Q: The target is a peptidase M10 metallopeptidase domain-containing protein from the Parcubacteria group: MRWGGSTRYSTQWNAGISTWNALGRISIAPDTIWTYEDLRVSDVSIPDSGWSGRYRNSVGADTLQLNIFYMNRVTSARKQNIITHELGHALGLAHSISGNIMYASPITQTSLGTQDVSDYNYLWGI

The starting minibinder is: VSHYTLSQRFVQIASLAKKLFKKLLEEAVERGEISEETAFELKEAFIEFLYRALELIEREERR

This is the structural model for those sequences.
Amino acid sequence: MRWGGSTRYSTQWNAGISTWNALGRISIAPDTIWTYEDLRVSDVSIPDSGWSGRYRNSVGADTLQLNIFYMNRVTSARKQNIITHELGHALGLAHSISGNIMYASPITQTSLGTQDVSDYNYLWGI
Amino acid sequence: VSHYTLSQRFVQIASLAKKLFKKLLEEAVERGEISEETAFELKEAFIEFLYRALELIEREERR
């Protein structure tokens, strides 16, 4: 999966990428002039949006927006959790159960849970 | 619920299918089964198909 764009949350962004890349079935890497961009990350500032991060599917490049209005009010661990969670959606994973990055409710977990790994391996184990 | 439009459901599948196909092609290049040039051309053809398919689905939805 090739990504482009930029975010001010580069530490948490790189940590989220490394977390999923440790599983090794699909690589998350920066886009190049010789590759197709799959995911574009951007920072937005939208008060009252109700969301800190948002992933949207596309036939072209998918989008991952990080809302600085909410992101600037949370801990580094929460930022990393949000980014890692949205990257999980970009990899095709749906919401999951408690104890996993893909849990739908707000948490500060930054490492993959058992269900995150199982769902990833099911999808990318081709 | 299961009330996403056909075009919305298509986009969800297409986004994932594109990534799976690119992974398959990258592995085939590493195995020497196809060239990097062939893999690039196949990726482009697949994306063109997906846009065309989405256009046709959206046309039906506007009826």

A: All structures and binding effects here are computed rather than measured, and may be mistaken.

Q: Binder Ile47 rests against target Tyr36. With valine in place of Ile47, would the binder hold on more firmly?

A: No, the predicted hold is about the same, so the starting design remains the incumbent. The shorter valine loses steady contact with that ring, apparently at little cost.

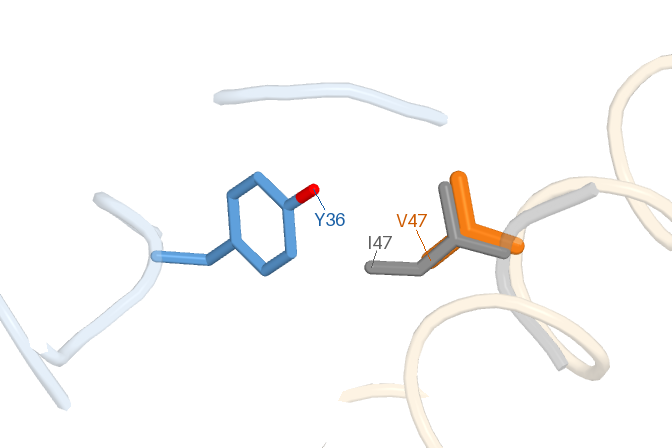
Valine (orange) in place of Ile47 (gray), beside target Tyr36 (blue). Each close-up shows one of several predicted models, with close polar atoms joined by dashes; only those that persist from model to model count as bonds in the text.

Q: Binder Phe10 and Gln12 graze target Val59 and Asn57, respectively. Would tyrosine in place of Phe10, proline in place of Gln12 and glycine in place of Ile47 leave binding unaffected?

A: No, predicted binding drops, and no reliable pose emerges. Proline and glycine may destabilize the binder's helices, though no swap is isolated.

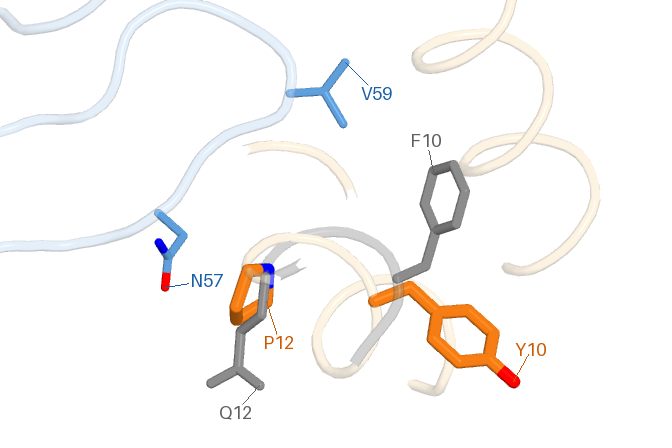
Binder Pro12 and Tyr10 overlaid on the earlier pose, near target Asn57 and Val59.

Q: Binder Leu16, Leu20 and Lys23 touch target Trp124, with Leu16 also reaching Leu123. Do valine in place of Leu16, methionine in place of Leu20 and tyrosine in place of Lys23 improve on the incumbent?

A: No, the prediction is roughly equal, so none is kept. Met20 meets target Leu123 and Trp124, and Tyr23 adds target Arg25, Ile26 and Ile126. Val16 loses the leucine's contacts, perhaps cancelling those gains.

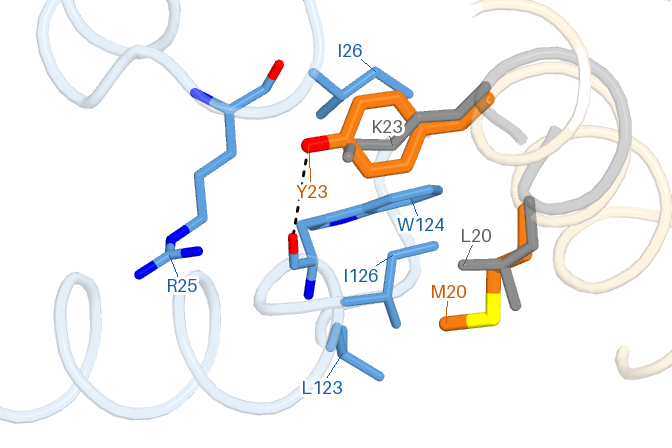
Binder Tyr23 and Met20 near target Arg25, Leu123 and Trp124.

Q: Binder Lys18, on the first helix, hydrogen-bonds to the target backbone at Val59 and Gly60. Does arginine in place of Lys18 make a stronger binder?

A: Yes, it is predicted to be stronger and becomes the incumbent. Arg18 keeps those bonds, adds others to the target backbone at Asp38 and Ser58, touches Tyr36, and forms salt bridges with Asp38 and Asp62. Its broad guanidinium group probably satisfies more of these clustered oxygens than lysine can.

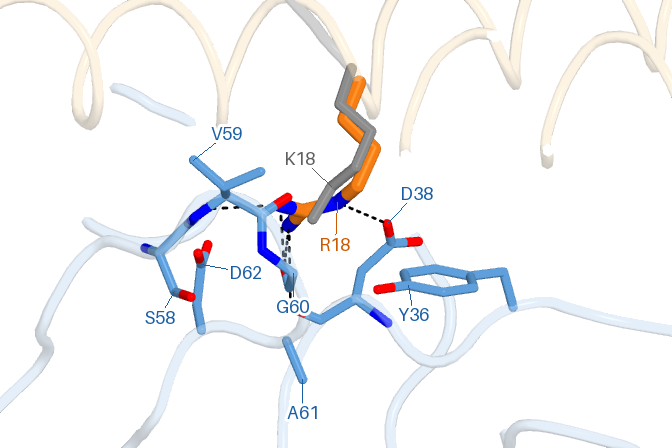
Arginine in place of Lys18, among target Asp38, Ser58, Gly60 and Asp62.

Q: Binder Lys22 pairs with target Asp38 and bonds to Tyr36's backbone. Binder Tyr51 contacts target Val59 and Gly60, while binder Phe40 has no stable partner. With leucine in place of Lys22, arginine in place of Phe40 and glutamate in place of Tyr51, does binding match, exceed or fall short of the incumbent's?

A: Predicted binding exceeds it, and all three carry forward. Leu22 lies against target Tyr36, Arg40 finds no stable partner, and Glu51 only brushes Val59. Binder Phe10 now meets target Val59, and binder Glu26 pairs with target Arg2. No single swap can take the credit.

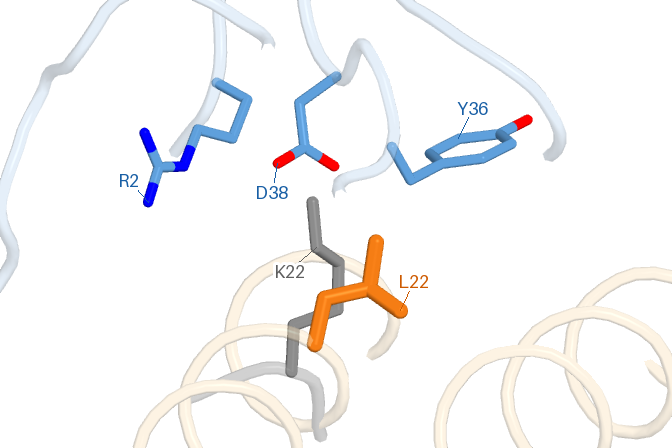
Leucine in place of Lys22, near target Arg2, Tyr36 and Asp38.

Q: Binder Lys19 touches target Met1 and Asp38, pairs with Asp62, and hydrogen-bonds to Tyr55 and Ala90's backbone. Would glutamate in place of Lys19 give a firmer hold?

A: No, the predicted hold is far weaker, with no dependable pose. The target's aspartates likely repel the new negative charge.

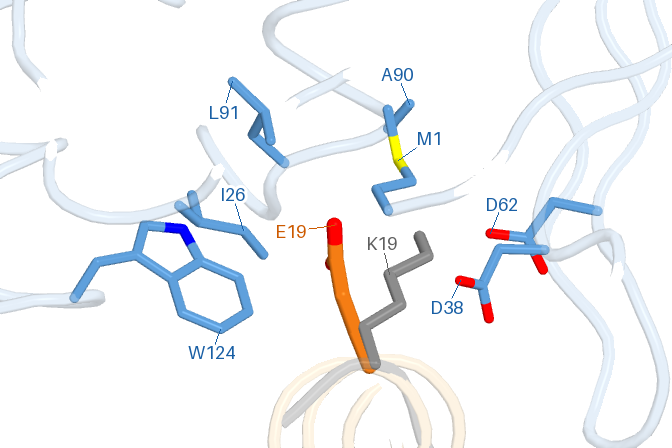
Glutamate in place of Lys19, overlaid on the earlier pose near target Asp38 and Asp62.

Q: Binder Glu36, on the second helix, leans on target Trp34. Would tryptophan in place of Glu36 leave binding unaffected?

A: Yes, predicted binding is essentially unaffected, and Glu36 stays. The larger side chain reaches only that same partner, so its bulk seems to add little.

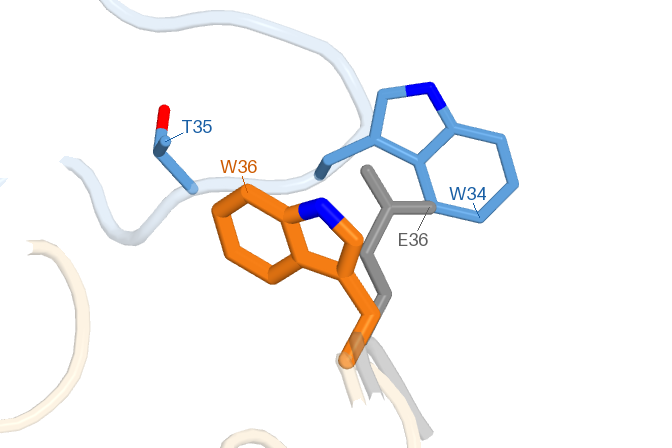
Tryptophan in place of Glu36, beside target Trp34 and Thr35.

Q: Binder Lys43 skims target Thr35 and Tyr36. Is isoleucine in place of Lys43 an improvement?

A: Yes, a predicted improvement, and it is kept. Ile43 settles against Tyr36, whose ring probably suits a compact hydrophobic neighbour. Nearby, binder Glu36 and Arg40 gain hydrogen bonds to the same target loop, and binder Ala39 meets its Trp34.

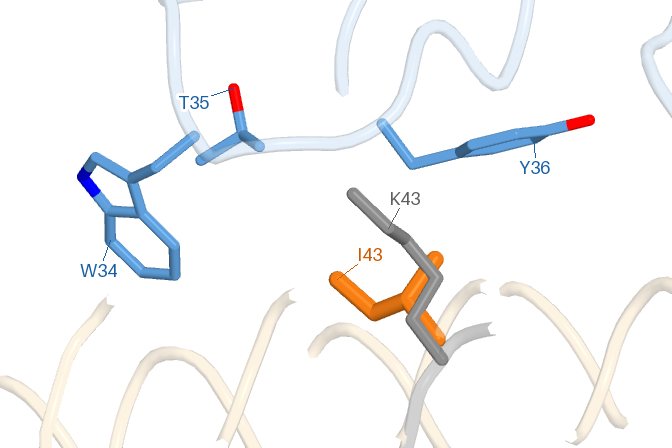
Isoleucine in place of Lys43, beside target Trp34, Thr35 and Tyr36.

Q: Binder Leu20 touches target Trp124 and Ile126, and binder Ile47 still meets Tyr36. Is the mutant with arginine in place of Leu20 and valine in place of Ile47 stronger?

A: Yes, it is computed to be stronger, and both swaps stay. Arg20 keeps Trp124 and hydrogen-bonds to target Leu123's backbone, while Val47 touches Tyr36. Valine alone is neutral in the starting design, which hints that arginine drives the gain.

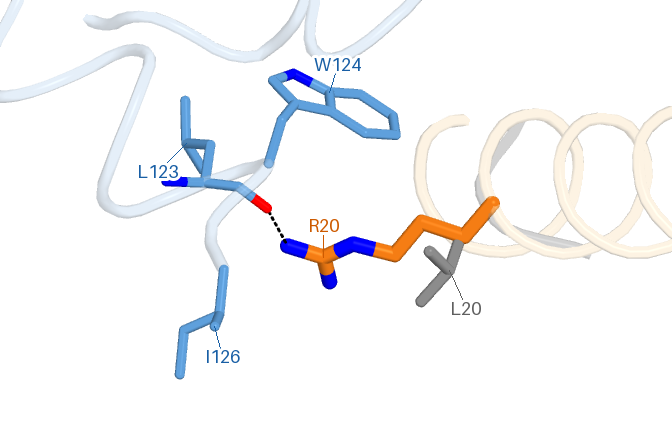
Arginine in place of Leu20, near target Leu123, Trp124 and Ile126.

Q: Binder Arg18 engages target Asp38, Asp62 and the surrounding backbone. With lysine in place of Arg18, does binding match, exceed or fall short of the incumbent's?

A: It is predicted to fall short. Lysine keeps both salt bridges but bonds to the target backbone only at Gly60, suggesting that charge alone cannot replace arginine's hydrogen bonds.

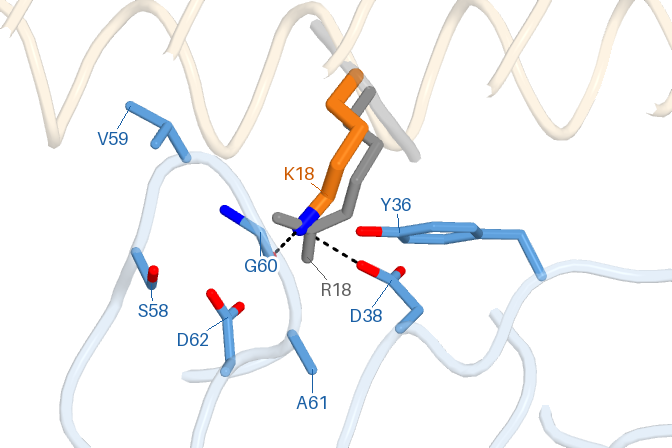
Lysine in place of Arg18, among target Asp38, Gly60 and Asp62.

Q: Binder Leu22 touches target Arg2 and Tyr36, and binder Arg40 contacts target Trp34 and Thr35. Would tyrosine in place of each give a firmer hold?

A: No, the modelled hold is less firm. Tyr40 preserves arginine's contacts, while Tyr22 trades target Arg2 for Asp38. Binder Glu36 loses its hydrogen bond to Trp34, so the rings may disturb the fit along this loop.

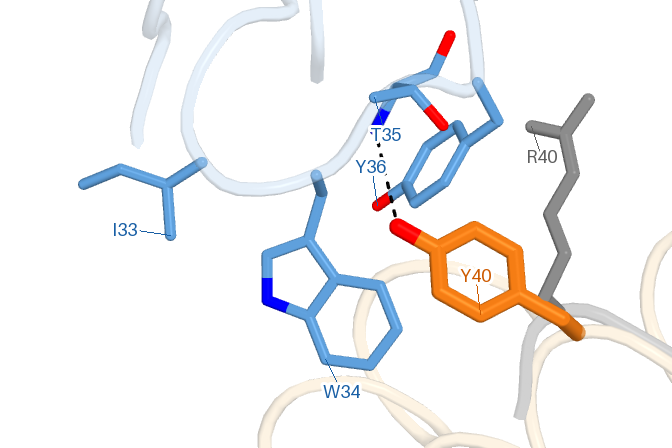
Tyrosine in place of Arg40, beside target Trp34 and Thr35.

Q: Would methionine in place of Leu22, beside target Arg2 and Tyr36, leave binding unaffected?

A: Yes, essentially, according to the prediction, so leucine stays. Methionine lies along target Trp34, Thr35 and Tyr36, apparently offering comparable hydrophobic contact.

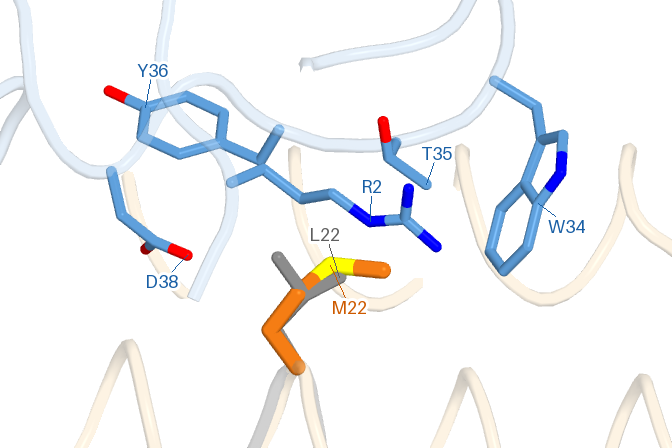
Methionine in place of Leu22, near target Trp34, Thr35 and Tyr36.

Q: Binder Arg18 and Leu22 both touch target Tyr36. Do lysine in place of Arg18 and histidine in place of Leu22 improve matters?

A: No, they are a predicted step backward. His22 adds a hydrogen bond to target Asp38, but Lys18 loses target Asp62 and most backbone bonds. Given its effect alone, lysine could explain the decline.

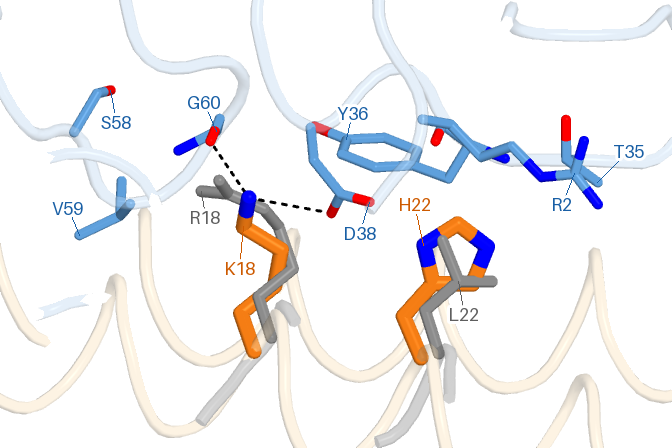
Binder Lys18 and His22 near target Arg2, Tyr36 and Asp38.

Q: Binder Ala14 grazes target Val59, Lys19 pairs with target Asp62, and Arg20 bonds to target Leu123. Is the mutant with serine in place of Ala14, glutamine in place of Lys19 and tyrosine in place of Arg20 stronger?

A: No, it is expected to be weaker. Ser14 meets Val59 and Tyr20 keeps the backbone bond, but Gln19 loses target Asp62, Tyr55 and Met1. Its missing charge is a plausible cause, though not isolated.

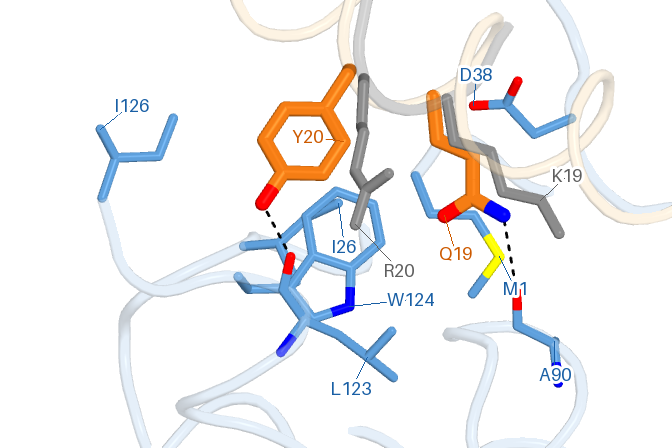
Binder Gln19 and Tyr20 near target Asp38, Ala90, Leu123 and Trp124.

Q: Binder Glu36 bonds to target Trp34, and Arg18 to the target's acidic loops. How does the mutant with lysine in place of Arg18 and proline in place of Glu36 compare with the incumbent?

A: Its predicted binding falls short. Lys18 again sheds backbone bonds, which may be explanation enough. Pro36 touches Trp34 but loses the hydrogen bond.

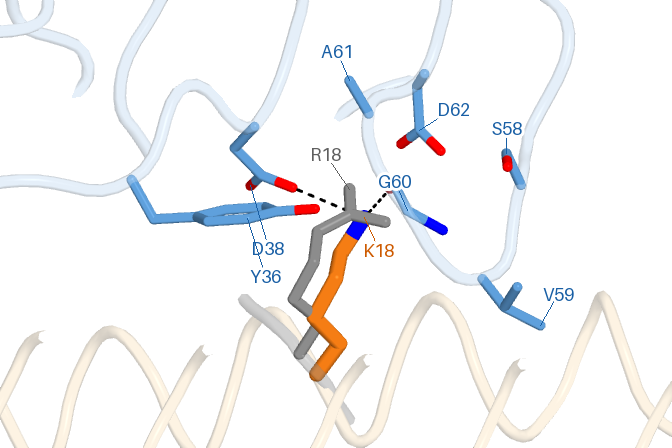
Lysine in place of Arg18, near target Asp38, Ser58, Val59 and Asp62.

Q: Binder Glu36 and Arg40 share target Trp34, while Arg18 bridges the aspartates. Would leucine in place of Arg18, isoleucine in place of Glu36 and tryptophan in place of Arg40 tighten the hold?

A: No, the predicted hold is far weaker, and the binder cannot be placed reliably. Leucine cannot make arginine's polar bonds, a likely cost, though the other swaps may contribute.

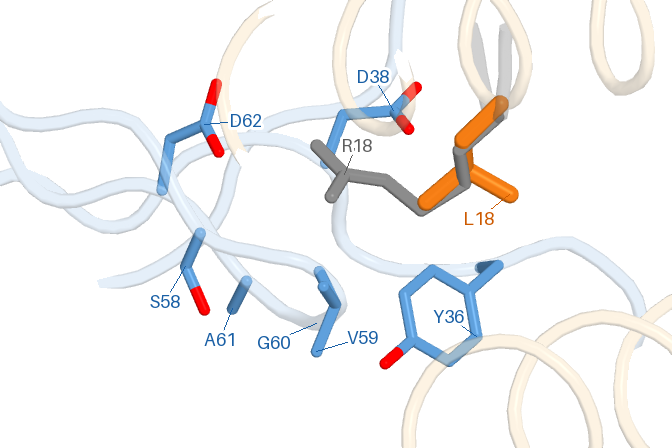
Leucine in place of Arg18, overlaid on the earlier pose near target Asp38 and Asp62.

Q: Binder Ser15 hydrogen-bonds to target Asp62, and binder Leu54 rests on target Val59. Would arginine in place of Ser15 and tryptophan in place of Leu54 leave binding unaffected?

A: No, predicted binding drops sharply. Either bulky replacement might crowd the target loop, but there is no trustworthy pose to confirm that.

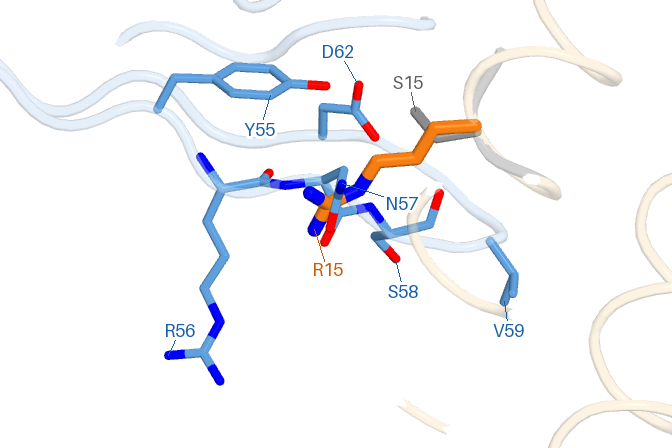
Arginine in place of Ser15, overlaid on the earlier pose near target Tyr55, Asn57 and Asp62.

Q: Which design is best overall?

A: The incumbent, carrying Arg18, Arg20, Leu22, Arg40, Ile43, Val47 and Glu51, has a confidently modelled interface and is predicted to bind far better than the start: VSHYTLSQRFVQIASLARKRFLKLLEEAVERGEISEETARELIEAFVEFLERALELIEREERR

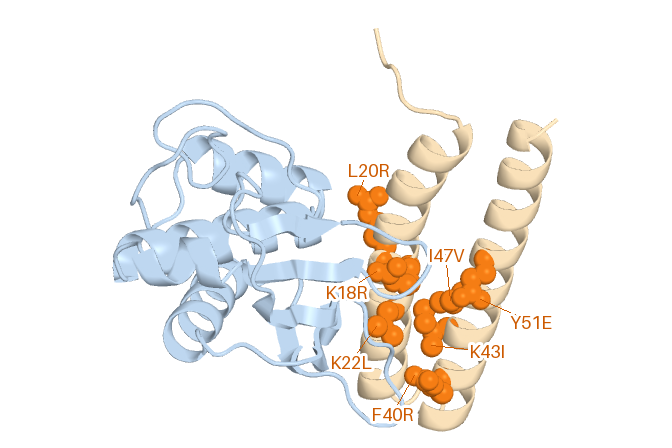
The final complex, with the target pale blue, the binder pale orange and changed side chains as orange spheres.

Q: What does this target want from a binder?

A: The predictions favor positive hydrogen-bond donors facing target Asp38 and Asp62: arginine at binder position 18 and lysine at 19, with a small serine nearby at 15. They favor aliphatic side chains at 22, 43 and 47 around target Tyr36. Binder Phe10, Leu50 and Leu54 cover target Val59, binder Glu36 and Arg40 hold the target's Trp34 loop, and binder Arg20 reaches target Leu123 and Trp124.

They disfavor reversing the charge at 19 or giving up arginine at 18. On the less direct evidence of combined swaps, they also discourage a neutral residue at 19, helix breakers at 12 and 47, paired tyrosines at 22 and 40, and added bulk at 15 and 54.